# Fitting an antibody to a charged face of YajD

How does an antibody grip a surface where positive charges sit beside greasy side chains? Arginine and lysine invite acidic or hydrogen-bonding partners, while leucine favors nonpolar company, and covering a charge without a partner costs energy. This is the problem posed by a largely helical site on YajD, a putative HNH nuclease from Bacillota.

The target, possibly one domain of the protein: MNLYKTPKWIRKRIVILKRDEYMCRECKRYGKTTAATTVHHVIPVEKDLKLAFVNNNLLSLCASCHDAMHDRITNELTALGSLWVTRLGLSPHLEK

The starting antibody Fv: VH: EVKLLESGGGLVKPGGSLKLSCTASGIIKKYDEESWVRQIPEKRLEWVASIINKARANYPDSVAGRFTISRDNVRNILYLQMSSLRSEDTALYYCARIHPFAYWGQGTLVTVSS VL: DIVMTQAAFSNPVTLGTSASISCRSTKSVSYGFDEHEQYWYLQKPGQSPQLLIYQLSKRYSGVPNRFSSSGSGTDFTLRISRVEAEDVGVYYCAQNFQYPYTFGGGTKLEIK

All structures and binding outcomes here are computed, and none is measured in an assay. Antibody residues carry HC for heavy chain or LC for light chain, numbered sequentially along each; unlabelled residues belong to the target. Each round alters the parent sequence, meaning the best design so far.

## Round 1

What happens when HC Glu33Gln, HC Ile52Tyr and LC Phe97Gly are combined?

Prediction: Computed binding goes down sharply, and the model cannot place the antibody reliably. In the parent, HC Ile52 rests against Ala79 and Leu83, HC Glu33 grazes Leu83, and LC Phe97 lies against Lys28. Crowding by tyrosine or losing the phenylalanine ring could be responsible, but the effects cannot be separated.

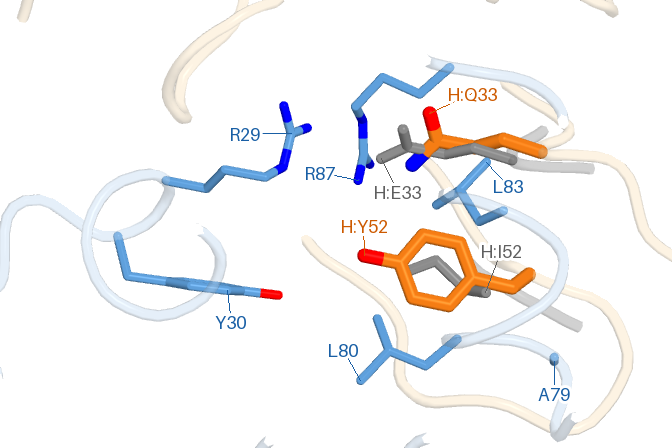
HC Ile52Tyr and HC Glu33Gln near Ala79, Leu80 and Leu83, with old side chains gray, new ones orange and target residues blue. The close-ups each come from a single predicted structure, whose polar contacts are dashed; the text follows the consensus of the predictions, so the two can differ.

## Round 2

How does the antibody fare with two new aspartates, HC Asn53Asp and LC Tyr101Asp?

Prediction: There is a large drop in computed binding, with no dependable pose. HC Asn53 only brushes Ala79, whereas LC Tyr101 hydrogen-bonds to Arg29. Aspartate complements arginine's charge but may be too short to replace that bond.

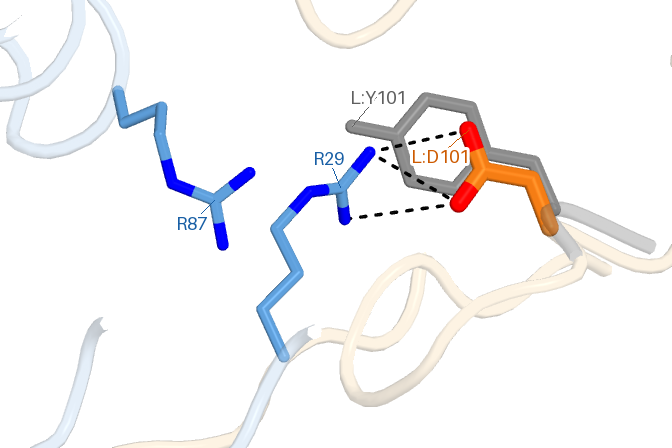
LC Tyr101Asp with Arg29 and Arg87.

## Round 3

What do HC Asn58Glu and LC Gln98Arg do together?

Prediction: Computed binding goes down. HC Glu58 leans on Tyr30, which the asparagine hardly reaches, and LC Arg98 keeps the glutamine's contact with Arg29. Putting one arginine against another plausibly causes repulsion, though either change could contribute.

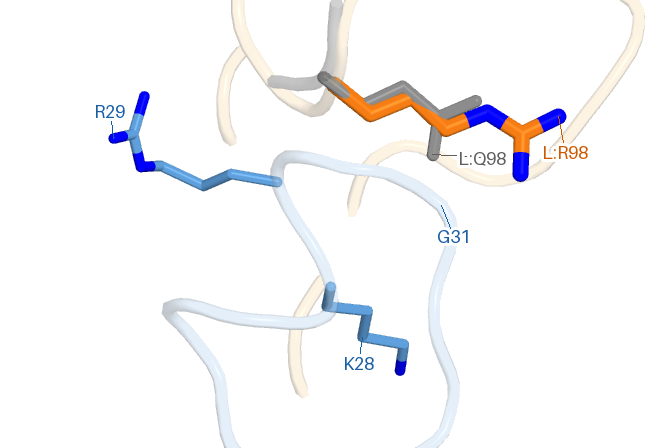
LC Gln98Arg beside Lys28, Arg29 and Gly31.

## Round 4

What follows from HC Arg56Tyr alone?

Prediction: Computed binding goes down steeply, and no trustworthy pose emerges. HC Arg56 forms a salt bridge with Glu26, despite lying near the like charge of Arg29. Tyrosine cannot make that bridge, which may matter in this parent.

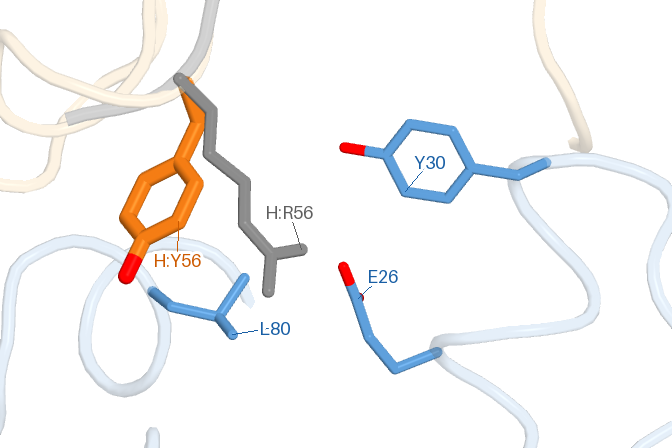
HC Arg56Tyr laid onto the parent's pose, with Glu26, Tyr30 and Leu80.

## Round 5

Where do HC Ile52Leu and LC Glu35Lys take the design?

Prediction: Computed binding goes up, and both changes enter the parent sequence. HC Leu52 keeps Ala79 and Leu83 and adds Leu80, suggesting that its branching suits this nonpolar patch. LC Glu35 scarcely meets Asn56, while the lysine lies against Leu88, presumably using its hydrocarbon stem. LC Gln98 also reaches Gly31. Neither change can claim the gain alone.

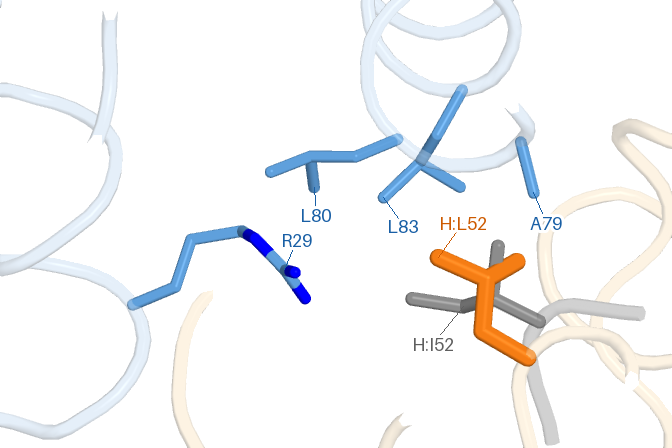
HC Ile52Leu with Ala79, Leu80 and Leu83.

## Round 6

What does a ring do in LC Lys35Phe?

Prediction: Computed binding stays about level, so the lysine remains. Phenylalanine trades Leu88 for Arg19, Asn55 and Asn56, and HC Lys29 gains a hydrogen bond to Ser91. However, LC Phe33 leaves Arg19, LC Glu37 stops packing against Arg87, and LC Gln98 leaves Gly31. Gains and losses appear to cancel.

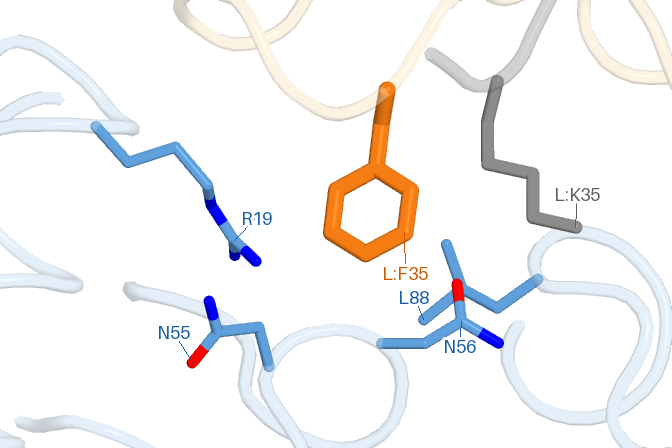
LC Lys35Phe among Arg19, Asn55, Asn56 and Leu88.

## Round 7

What comes of pairing HC Pro100Gln with LC Gln98His?

Prediction: The pair sends computed binding down. HC Gln100 keeps proline's contact with Thr86 and adds a hydrogen bond to its backbone, while HC Phe101 also meets Thr86. LC His98 retains Arg29 but loses Gly31. That loss may matter, though the contacts do not clearly explain the decline.

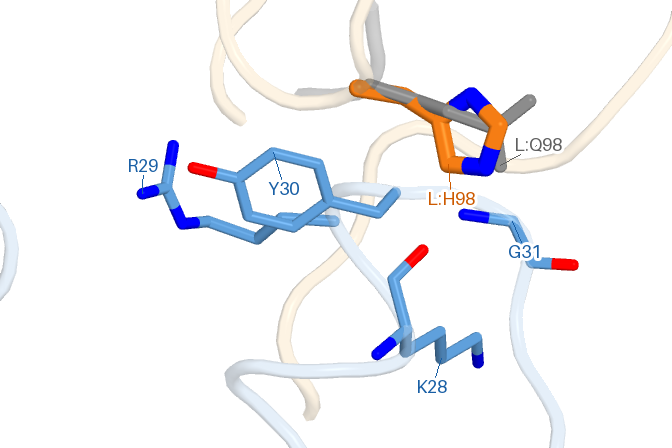
LC Gln98His with Lys28, Arg29, Tyr30 and Gly31.

## Round 8

And what about HC Pro100Phe by itself?

Prediction: Up goes computed binding, and this becomes the parent sequence. Proline touches Thr86, yet phenylalanine has no lasting target contact, so contacts do not explain the gain. An effect on the shape of the CDR-H3 loop is one possibility.

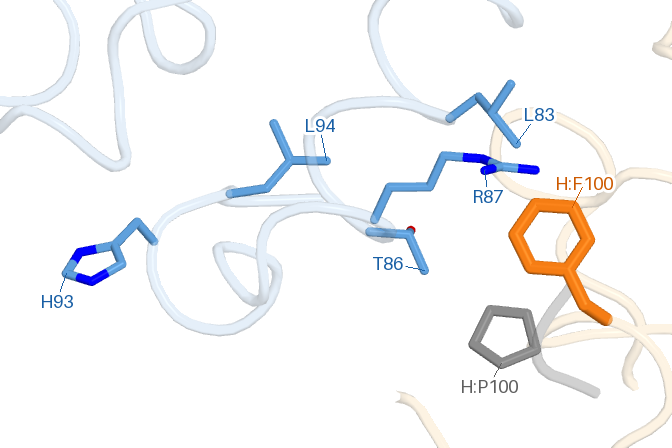
HC Pro100Phe with Leu83, Thr86, Arg87 and Leu94.

## Round 9

What is the effect of HC Glu33Met with LC Asp34Glu?

Prediction: Computed binding goes down a long way. Neither original residue holds the target steadily, nor does LC Glu34, while HC Met33 gains Leu83. Elsewhere, LC Tyr31 loses its backbone hydrogen bond to Arg25 and LC Phe33 loses Leu88. The cost may therefore be indirect, through a disturbed CDR-L1 loop.

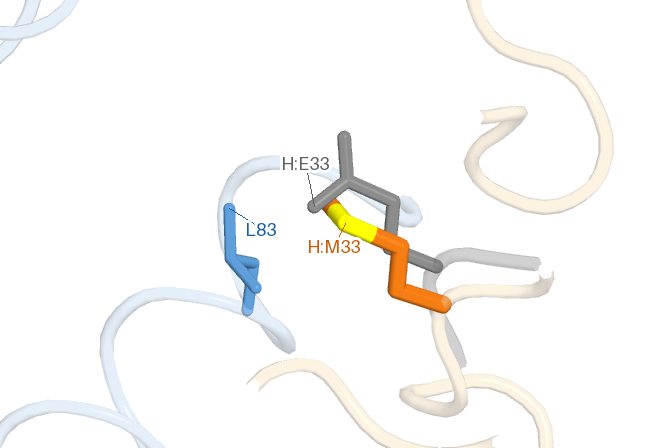
HC Glu33Met beside Leu83.

## Round 10

How do two phenylalanines, HC Leu52Phe and LC Tyr31Phe, compare with the parent?

Prediction: They bring computed binding down markedly. HC Phe52 adds Leu83 to the leucine's current partners, Ala79 and Leu80. LC Tyr31 hydrogen-bonds to Arg87, makes a backbone hydrogen bond to Arg25 and touches Trp84; phenylalanine merely rests against Asp20, Arg25 and Lys28.

Contacts with Leu88, Arg87 and Gly31 also vanish elsewhere, despite new polar links to Glu95 and Asn56. The missing hydroxyl is a plausible culprit, but so is the bulkier HC residue.

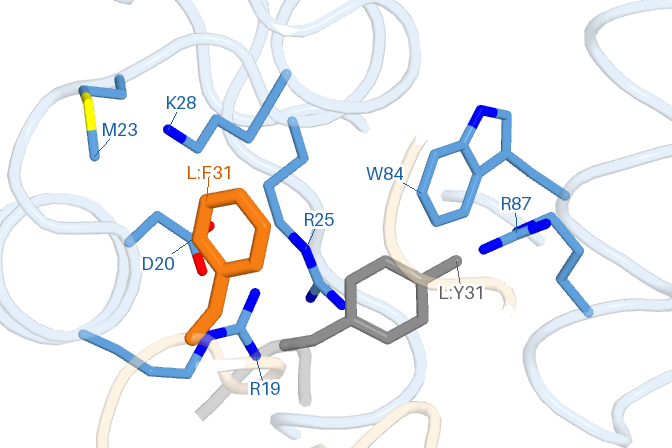
LC Tyr31Phe with Asp20, Arg25, Lys28, Trp84 and Arg87.

## Round 11

What happens with three smaller side chains: HC Tyr31Asn, LC Tyr31Asp and LC Tyr99Val?

Prediction: Computed binding goes down. HC Asn31 keeps Ser82 and adds Ala79. LC Asp31 forms a salt bridge with Arg25 but gives up the backbone bond, Trp84 and Arg87. LC Val99 retains Tyr30 and its backbone bond to Arg29, yet no longer packs against that arginine. Lost reach may outweigh the new bridge and added contacts elsewhere with Tyr30 and Lys96.

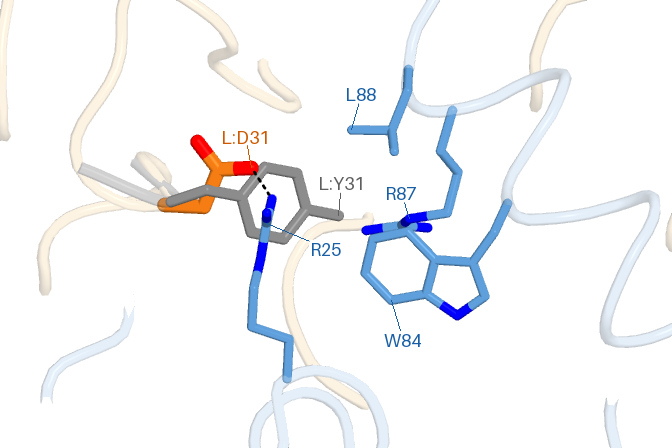
LC Tyr31Asp with Arg25, Trp84 and Arg87.

## Round 12

How is HC Asn58Val received?

Prediction: Again, computed binding goes down. Both side chains touch Tyr30, so the local contact explains little. New hydrogen bonds to Tyr30 and Arg29 appear elsewhere, but HC Leu52 loses Ala79 and LC Tyr31 loses its bond to Arg87, suggesting an unfavorable shift across the interface.

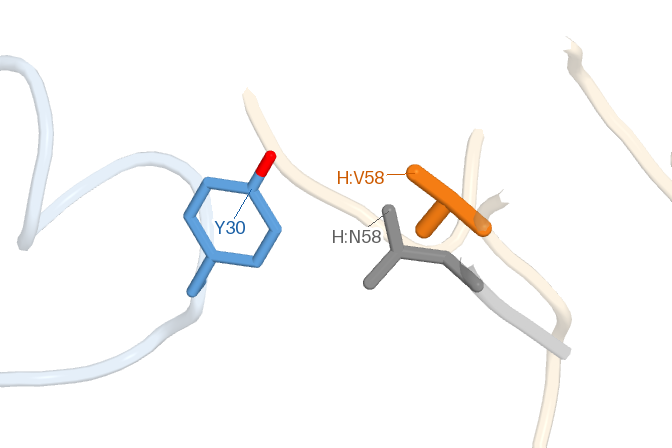
HC Asn58Val beside Tyr30.

## Round 13

What results from HC Asn53Thr, LC Tyr31Glu and LC Glu37Gln?

Prediction: Computed binding goes up, and all three are carried forward. HC Thr53, like asparagine, just skims Ala79. LC Glu31 preserves Trp84 and the backbone bond to Arg25 while forming salt bridges with both Arg25 and Arg87. LC Gln37 exchanges its predecessor's salt bridge with Arg87 for a hydrogen bond to that residue's backbone.

LC Gln55 and LC Phe97 gain hydrogen bonds involving Thr86 and Arg87, respectively, and HC Arg56 no longer sits close to Arg29. The richer polar network probably helps, although no change is isolated.

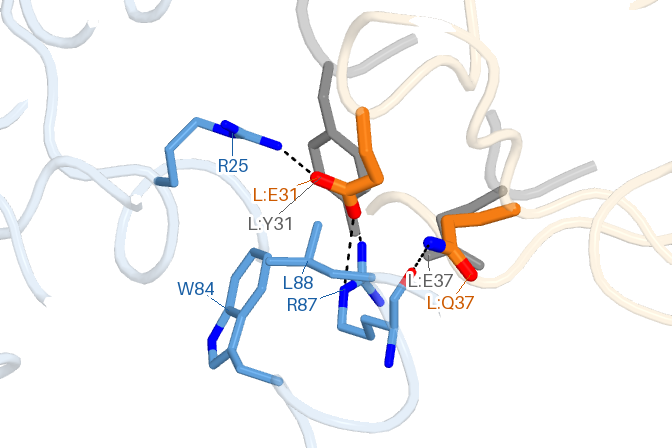
LC Tyr31Glu and LC Glu37Gln with Arg25, Trp84 and Arg87.

## Round 14

What difference does LC Phe33His make?

Prediction: Computed binding hardly moves, and the parent stands. Phenylalanine lies against Arg19 and Asn55, while histidine makes no persistent contact. That packing apparently contributes little.

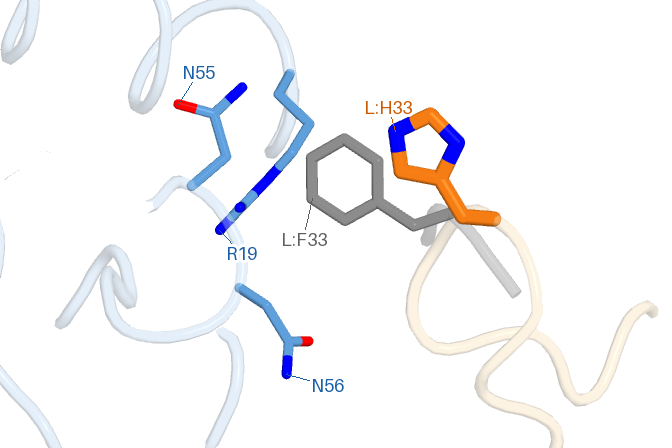
LC Phe33His with Arg19, Asn55 and Asn56.

## Round 15

What does HC Arg56Tyr do in this parent, alongside LC Tyr60Val?

Prediction: Computed binding is essentially unchanged, and neither change is kept. HC Arg56 now packs against and hydrogen-bonds to Tyr30; tyrosine meets Leu80 instead. LC position 60 swaps a glancing contact with Lys96 for one with Leu94, and LC Tyr99 gains a hydrogen bond to Arg29. The contrast with round 4 may arise because this parent has no Glu26 bridge to lose.

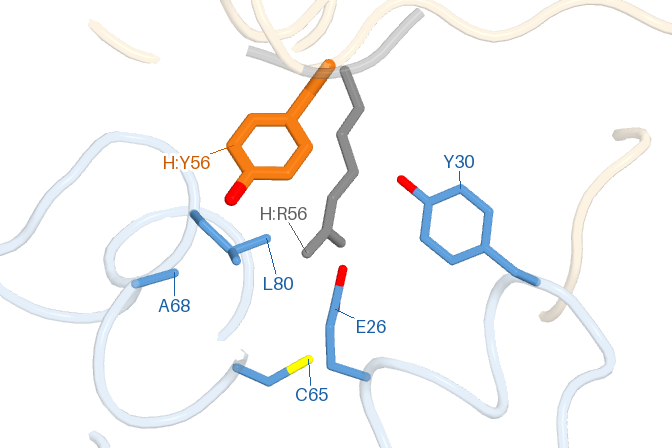
HC Arg56Tyr with Glu26, Tyr30 and Leu80.

## Round 16

What about the framework change LC Tyr54Ser?

Prediction: No real shift appears in computed binding, so tyrosine stays. Its ring only grazes Leu94, and serine has no stable contact. There seems to be little here to lose.

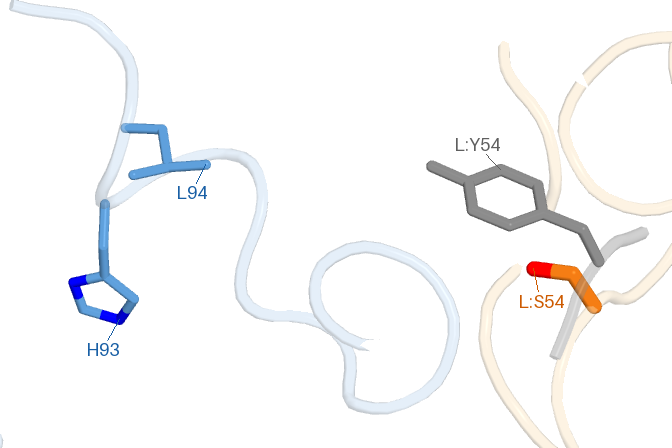
LC Tyr54Ser with His93 and Leu94.

## Round 17

How does LC Glu31Trp alter things?

Prediction: Computed binding goes down. Tryptophan touches Arg25 but forfeits both salt bridges, the backbone hydrogen bond and Trp84. This lone change suggests that a large ring cannot replace glutamate's pairing with the two arginines.

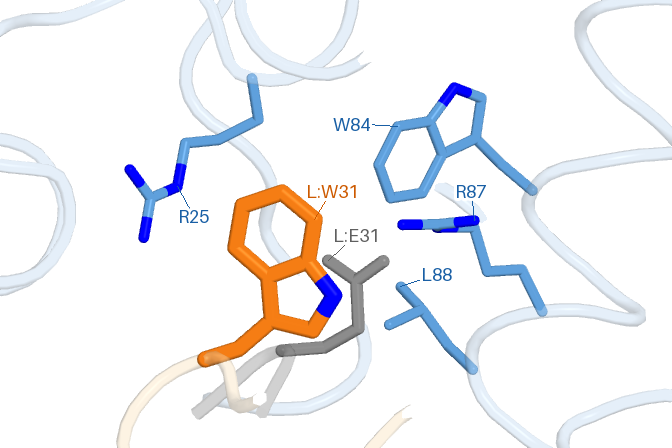
LC Glu31Trp with Arg25, Trp84 and Arg87.

## Round 18

What does LC Tyr60Gln bring?

Prediction: Computed binding holds roughly steady, and the parent is retained. The faint contact with Lys96 disappears, while LC Gln98 picks up Arg29. As with valine here, the result suggests a tolerant edge position.

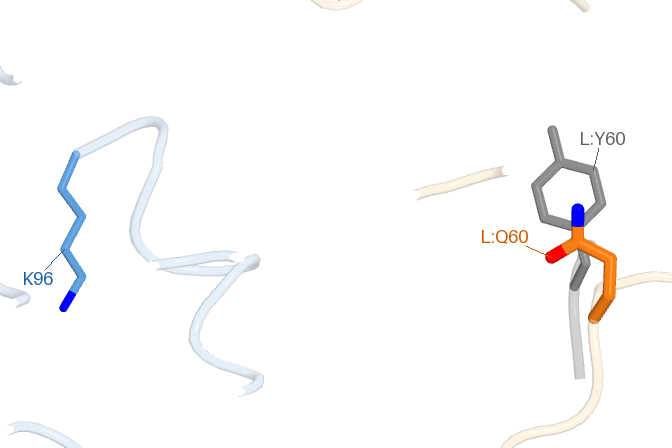
LC Tyr60Gln with Lys96.

## What does this target want from a binder?

The best design comes from round 13, with a confidently modelled interface and computed binding far above the start. It carries HC Ile52Leu, HC Asn53Thr, HC Pro100Phe, LC Tyr31Glu, LC Glu35Lys and LC Glu37Gln.

Its sequence: VH: EVKLLESGGGLVKPGGSLKLSCTASGIIKKYDEESWVRQIPEKRLEWVASILTKARANYPDSVAGRFTISRDNVRNILYLQMSSLRSEDTALYYCARIHFFAYWGQGTLVTVSS VL: DIVMTQAAFSNPVTLGTSASISCRSTKSVSEGFDKHQQYWYLQKPGQSPQLLIYQLSKRYSGVPNRFSSSGSGTDFTLRISRVEAEDVGVYYCAQNFQYPYTFGGGTKLEIK

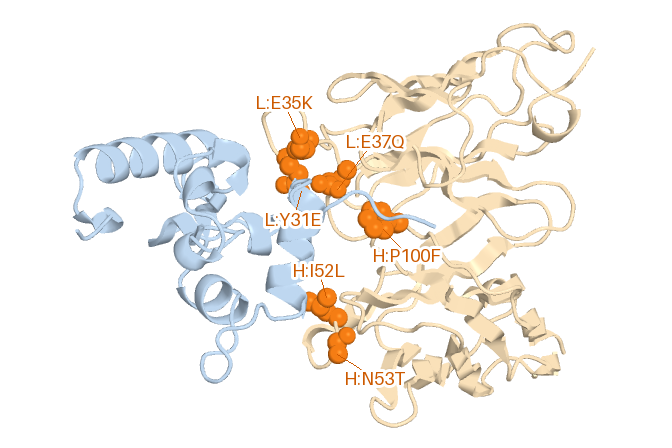
The final complex, with the target pale blue, the antibody pale orange and side chains that differ from the start as orange spheres.

The predictions favor polar partners around the target's arginines. LC Glu31 has the charge and reach to bridge Arg25 and Arg87. LC Gln37 and LC Gln55 bond to the backbone around Thr86 and Arg87, supported by backbone bonds from LC Asn96 and LC Phe97. LC Tyr99 bonds to Arg29 backbone to backbone and lays its ring against Arg29 and Tyr30.

For the nonpolar patches, the favored design places aliphatic HC Leu52 against Ala79 and Leu80, and long LC Lys35 against Leu88. HC Phe100 helps without a steady contact. LC positions 33, 35, 54 and 60 tolerate the replacements tried, while the need for HC Arg56 seems to depend on its surroundings.

The predictions disfavor tryptophan at LC 31 and valine at HC 58. With less certainty, because these changes come in combinations, they also argue against aromatic rings at HC 52, replacing HC Glu33, phenylalanine or aspartate at LC 31, arginine or histidine at LC 98, and shrinking the aromatic residues of CDR-L3.